Biochemist: How does a small protein grip a surface that mixes hydroxyls, charges, small hydrophobic side chains and exposed backbone? That is the problem posed by this OmpA-like domain-containing protein from Hyphomicrobiales.

The target is MREAIQATDIFFYSGKAVPGSEQMPVLDRLADQIKEFAKNARKSGVTARFMLTGHADAMGRETANVSISAARAETVRALLNKRGVAPELLLVRGAGTFEPVVPENSRTGSSTNRRVSITVTLE

The starting minibinder is MELLRIEKDGDTAALFIRSRGVLYQVNVAPKDEETYTVFVMSPDLILLHMFYVPKTISPEELMEKIREAIEALQ

Structural biologist: Polar groups need partners to replace water, while nonpolar ones need a close fit. The binder's sheet meets the target's helical stretch from Glu62 to Glu74, and its fifth strand pairs with target Val92 and Gly94. All structures and binding effects here are computed, not measured.

Biochemist: What does Thr12Asn + Phe39Tyr do to the binder?

Structural biologist: It comes out ahead in the prediction and becomes the template. Thr12 lay against target Thr63 and Ala64; Asn12 keeps Ala64 and hydrogen-bonds to Ser67. Tyr39 leaves that serine but still covers target Ala70 and Ala71. Binder Asp9 gains a bond to the target's Ala64 backbone, and binder Ile46 reaches target Arg93. Better polar pairing may help, though neither swap is tested alone.

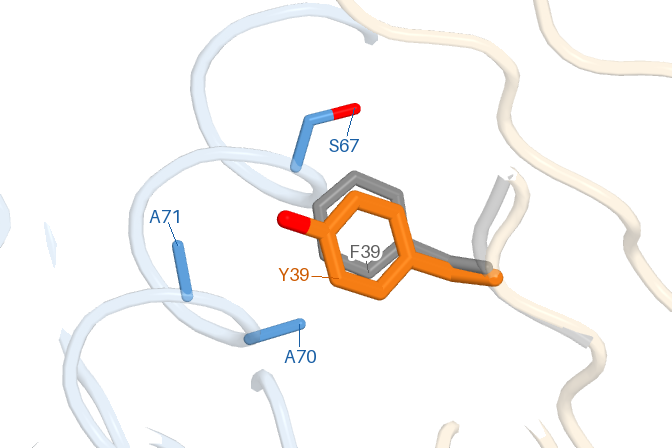
Phe39Tyr beside target Ser67, Ala70 and Ala71, with the old side chain gray, the new orange and target residues blue. In every panel, a dashed line is a polar contact in that particular model; a bond that most other predictions lack is treated as absent in the text.

Biochemist: And Glu7Lys + Asn27His + Tyr39Ser + Asp44Glu?

Structural biologist: Predicted affinity is far lower, with no reliable placement. Binder Asn27 had hydrogen-bonded to target Ser67 and the Thr63 backbone. Histidine may not fit there, and serine cannot cover the alanines as Tyr39 did.

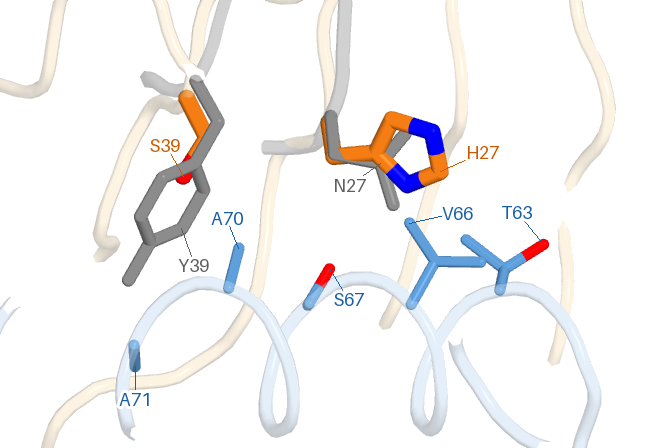
Asn27His and Tyr39Ser near target Thr63, Ser67, Ala70 and Ala71.

Biochemist: What about Glu7Tyr + Asn12Gln?

Structural biologist: It is a poorer predicted binder. Tyr7, like the glutamate, only grazes target Thr63. Gln12 keeps the bond to target Ser67 and adds contact with Thr63, but binder Asp9 loses its backbone bond. The longer amide may nudge its neighbors.

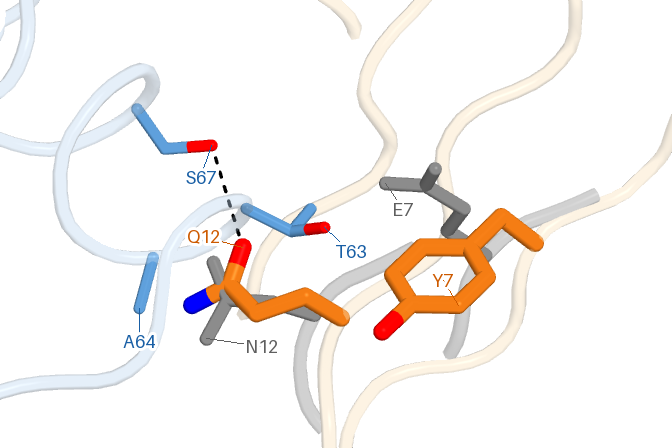
Asn12Gln and Glu7Tyr by target Thr63, Ala64 and Ser67.

Biochemist: How does Gln25Met + Leu47Ala fare?

Structural biologist: It underperforms badly in silico, and its position is uncertain. Binder Gln25 just brushed target Val66, whereas Leu47 met target Val92 through both backbone and side chain. Alanine could keep the backbone bond but offers little hydrophobic cover.

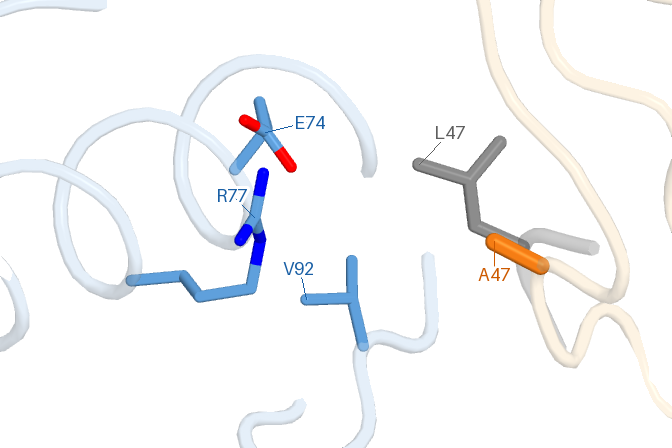
Leu47Ala near target Glu74, Arg77 and Val92.

Biochemist: Take Glu7Phe + Asp9Asn + Asn27Gln + Ala29Lys.

Structural biologist: That mutant falls far behind in the prediction, without a dependable docking. It removes Asp9's charge beside target Arg61, lengthens Asn27, and puts bulky groups at the fringe of target Thr63 and Ser67. Any of these could be responsible.

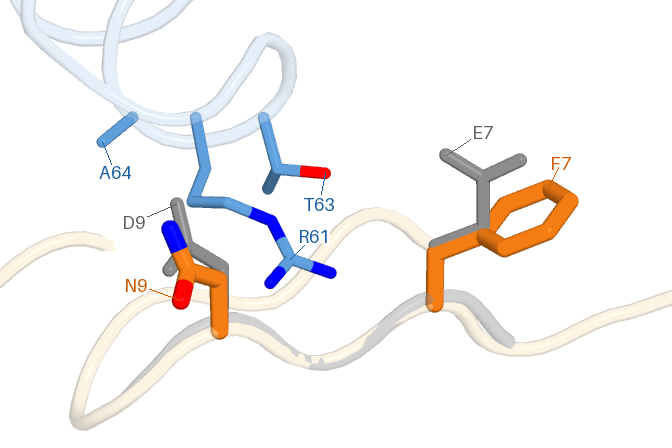
Asp9Asn and Glu7Phe overlaid on the template's pose, by target Arg61, Thr63 and Ala64.

Biochemist: And Met41Tyr + Ile46Leu?

Structural biologist: Predicted binding is much weaker, and no trustworthy complex emerges. Binder Met41 rested on target Val66, and Ile46 on target Met51 and Arg93. A rigid ring may fit worse than flexible methionine, and leucine lacks the beta branching that suits strands.

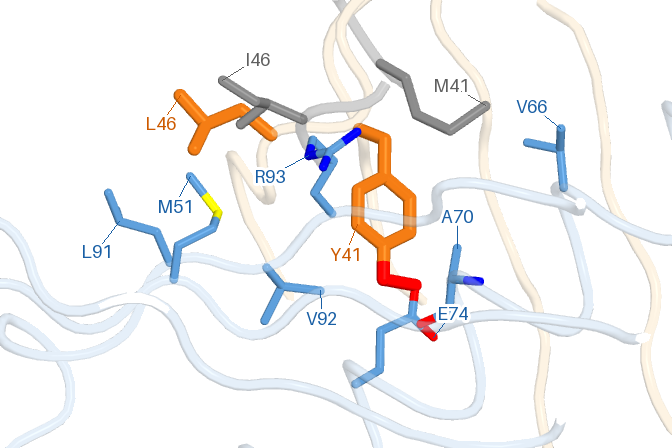
Ile46Leu and Met41Tyr near target Met51, Val66 and Arg93.

Biochemist: What happens with Asn12Val + Asn27Gln?

Structural biologist: It is a far poorer predicted binder. Val12 touches target Thr63, Ala64 and Ser67, but its side chain cannot hydrogen-bond. Gln27 trades the asparagine's bonds for contact with target Val66 and a bond to the Ser67 backbone. Binder Asp9 gains a bond to target Thr63's backbone, yet leaving the serine hydroxyl without these partners seems to matter more.

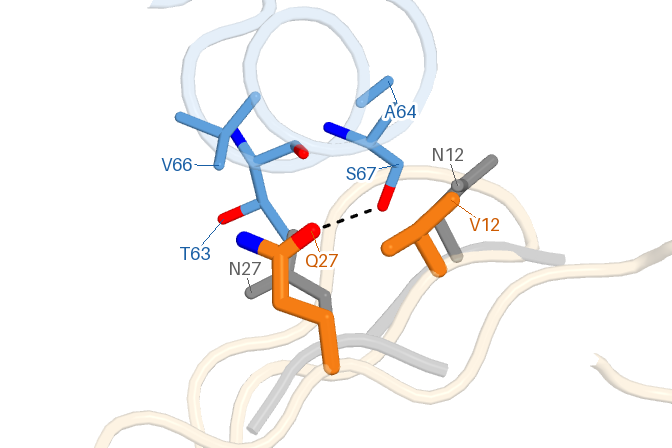
Asn27Gln and Asn12Val against target Thr63, Ala64, Val66 and Ser67.

Biochemist: And Glu7Gln + Asn27Gly?

Structural biologist: It lands far behind in silico, with its placement unresolved. Binder Glu7 was marginal, so the likelier cause is glycine, which removes the amide serving target Thr63 and Ser67 and can loosen a strand.

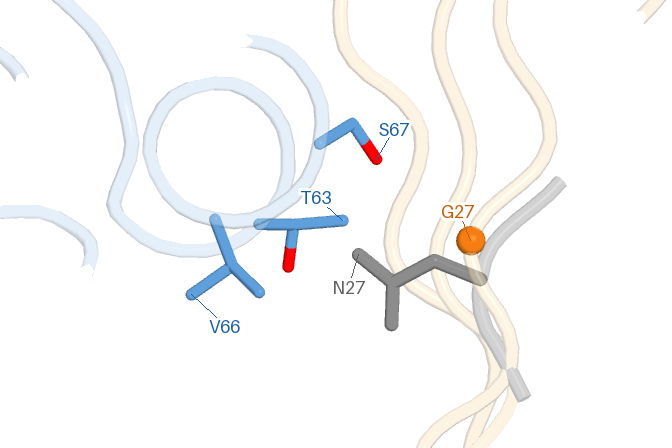
Asn27Gly by target Thr63, Val66 and Ser67.

Biochemist: How about Ala14His + Leu45Glu?

Structural biologist: Predicted affinity drops sharply, and the binding mode is unclear. Binder Ala14 only skimmed target Thr63, but Leu45 nestled among target Val66, Gly94, Ala95 and Phe98, bonding backbone to backbone with Gly94. Burying a carboxylate there would probably be costly.

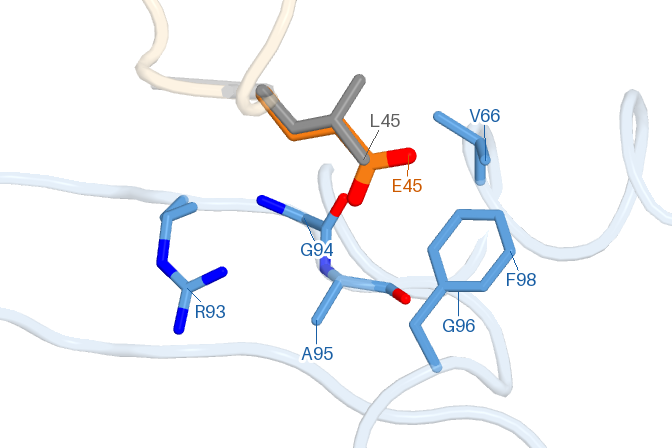
Leu45Glu overlaid on the template's pose, among target Val66, Gly94, Ala95 and Phe98.

Biochemist: What does Asn12Phe + Leu47Glu give?

Structural biologist: A much poorer predicted binder, with no credible docking. Phenylalanine cannot supply Asn12's bond to target Ser67, and glutamate puts charge where leucine covered target Val92. Either mismatch might suffice.

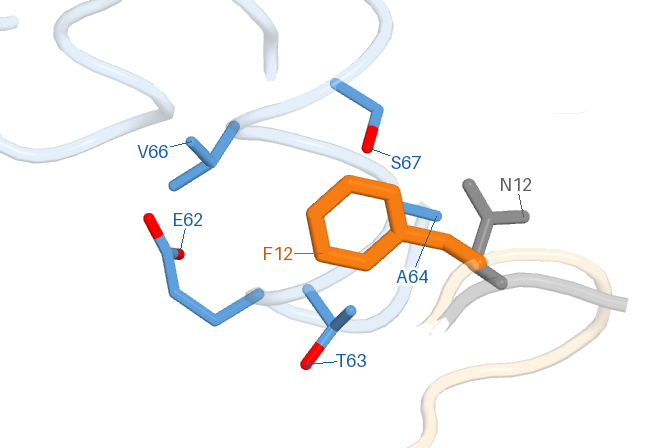
Asn12Phe overlaid on the template's pose, by target Thr63, Ala64 and Ser67.

Biochemist: Consider Asn27Ser + Asp44Glu + Ile46Val + Leu47Gln.

Structural biologist: It underperforms heavily in silico and finds no convincing position. Serine may be too short for Asn27's bonds, while valine and glutamine offer less hydrophobic surface to target Met51 and Val92. Binder Asp44 had hardly reached target Arg93.

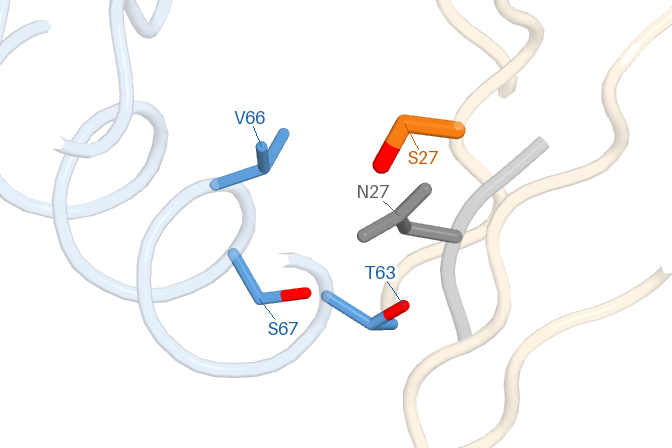
Asn27Ser near target Thr63, Val66 and Ser67.

Biochemist: And Ala13Glu + Gln25Lys + Met41Asn + Leu47Lys?

Structural biologist: The prediction puts it far behind, with the complex ill defined. Two marginal positions gain charges, and the binder's nonpolar partners for target Val66 and Val92 turn polar, plausibly the greater cost.

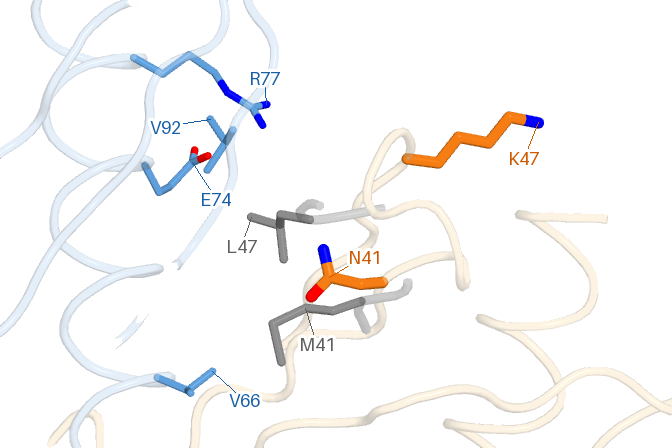
Leu47Lys and Met41Asn overlaid on the template's pose, near target Val66 and Val92.

Biochemist: What of Ala14Ser + Gln25Leu?

Structural biologist: Its predicted affinity is much lower. Ser14 gains a hydrogen bond to target Thr63, and Leu25 loses glutamine's faint touch on target Val66. Binder Asn12 and Tyr39 add contacts, but Asn12's bond to target Ser67 and Asp9's backbone bond disappear. The new bond may come at the network's expense.

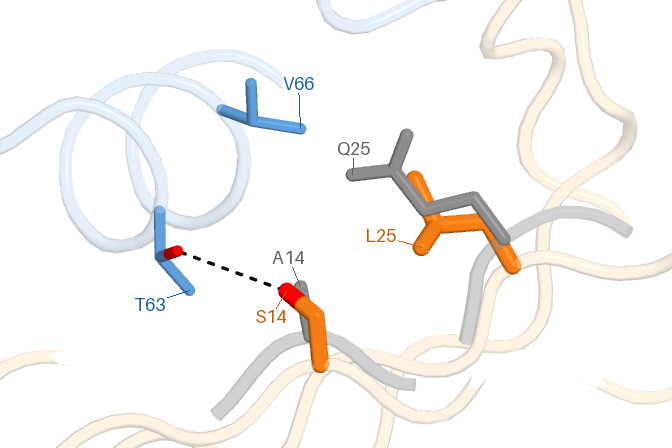
Ala14Ser and Gln25Leu by target Thr63 and Val66.

Biochemist: And Glu7Lys + Tyr39Arg?

Structural biologist: It comes out far behind in the prediction. Lys7 forms a salt bridge with target Glu62, as does Arg39 with target Glu74, and binder Asp9 adds backbone bonds. Arg39 keeps target Ala70 but leaves Ala71. Exposed salt bridges may not repay losing the ring, though the contacts don't explain so large a drop.

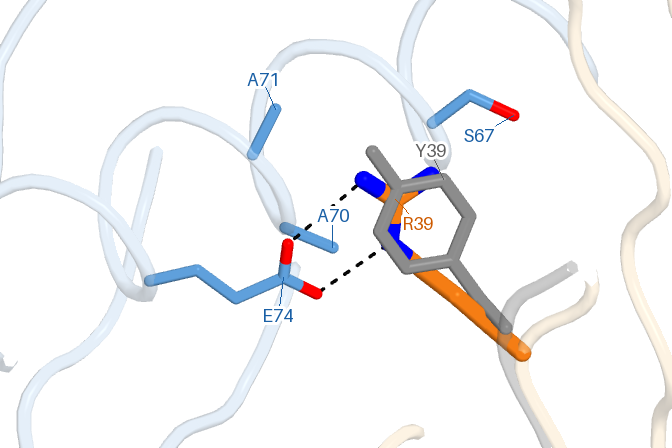
Tyr39Arg beside target Ala70, Ala71 and Glu74.

Biochemist: How does Ala13Ser + Leu15Phe + Ser42Asn + Pro43Glu do?

Structural biologist: It outperforms the template in silico and replaces it. Ser13 grazes target Thr63 as alanine did, and the other swapped positions make no lasting target contact before or after. Binder Glu7 now hydrogen-bonds to target Thr63. The effect may be indirect, through the sheet's shape, and no single swap can be credited.

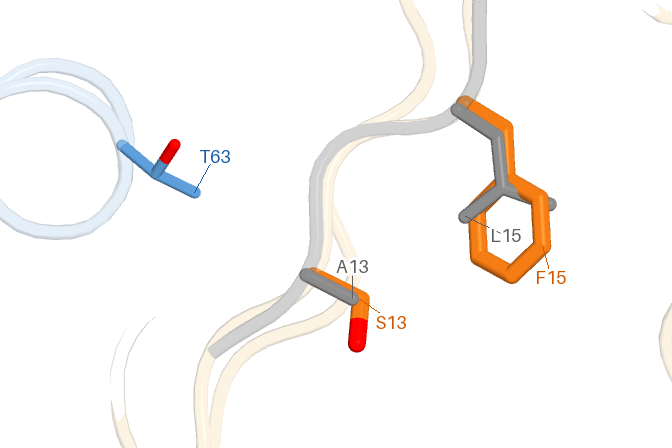
Ala13Ser and Leu15Phe with target Thr63.

Biochemist: And Asp9Asn + Ala14Val?

Structural biologist: That is a far poorer predicted binder. Asn9 stays against target Arg61, now without a complementary charge, and bonds to Thr63 instead of the Ala64 backbone. Val14 presses on target Thr63, while binder Glu7 and Asn12 lose their hydrogen bonds. Crowding or lost charge could be the cause.

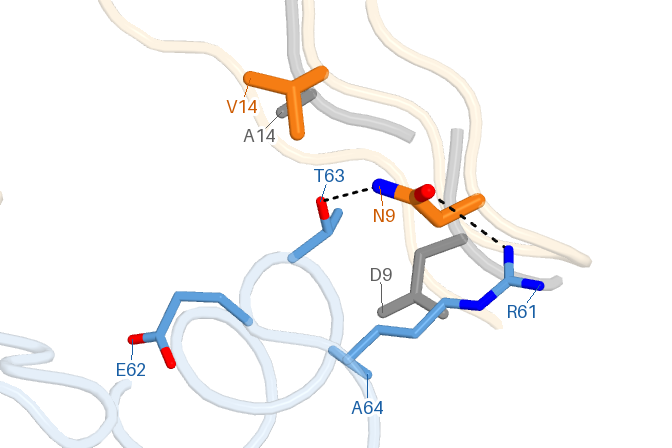
Asp9Asn and Ala14Val near target Arg61, Thr63 and Ala64.

Biochemist: Which design is best overall?

Structural biologist: The one carrying Thr12Asn + Ala13Ser + Leu15Phe + Phe39Tyr + Ser42Asn + Pro43Glu. It is far ahead of the start in the prediction, with a confidently modelled interface.

Its sequence is MELLRIEKDGDNSAFFIRSRGVLYQVNVAPKDEETYTVYVMNEDLILLHMFYVPKTISPEELMEKIREAIEALQ

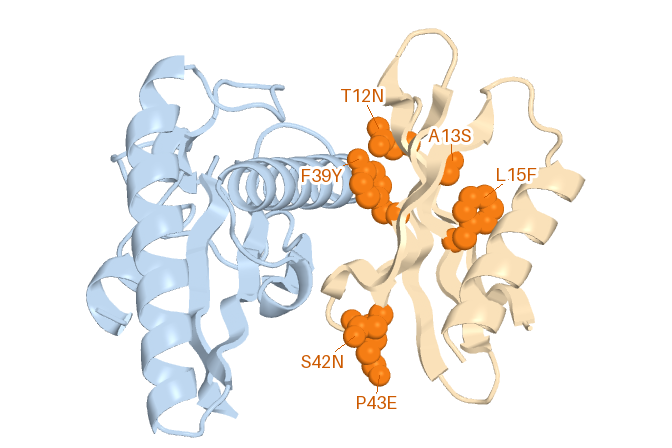
The whole final complex, with the target pale blue, the binder pale orange and side chains that differ from the start as orange spheres.

Biochemist: So what does this target want?

Structural biologist: The predictions favor a compact polar network beside a hydrophobic strand, though swaps always come in groups, so individual preferences are inferred. In the binder, short amides at 12 and 27 serve target Ser67, Asp9 sits by target Arg61 and bonds to the Ala64 backbone, and Glu7 meets target Thr63. An aromatic ring at 39 covers target Ala70 and Ala71, Met41 covers target Val66, and Met50 lies against target Glu74. Binder Leu45, Ile46 and Leu47 supply nonpolar bulk, with the leucines' backbones pairing to target Gly94 and Val92.

The predictions disfavor charging or shrinking those hydrophobic side chains, replacing the asparagines at 12 and 27, enlarging Ala14, and adding salt bridges or hydrogen bonds at the expense of the existing fit.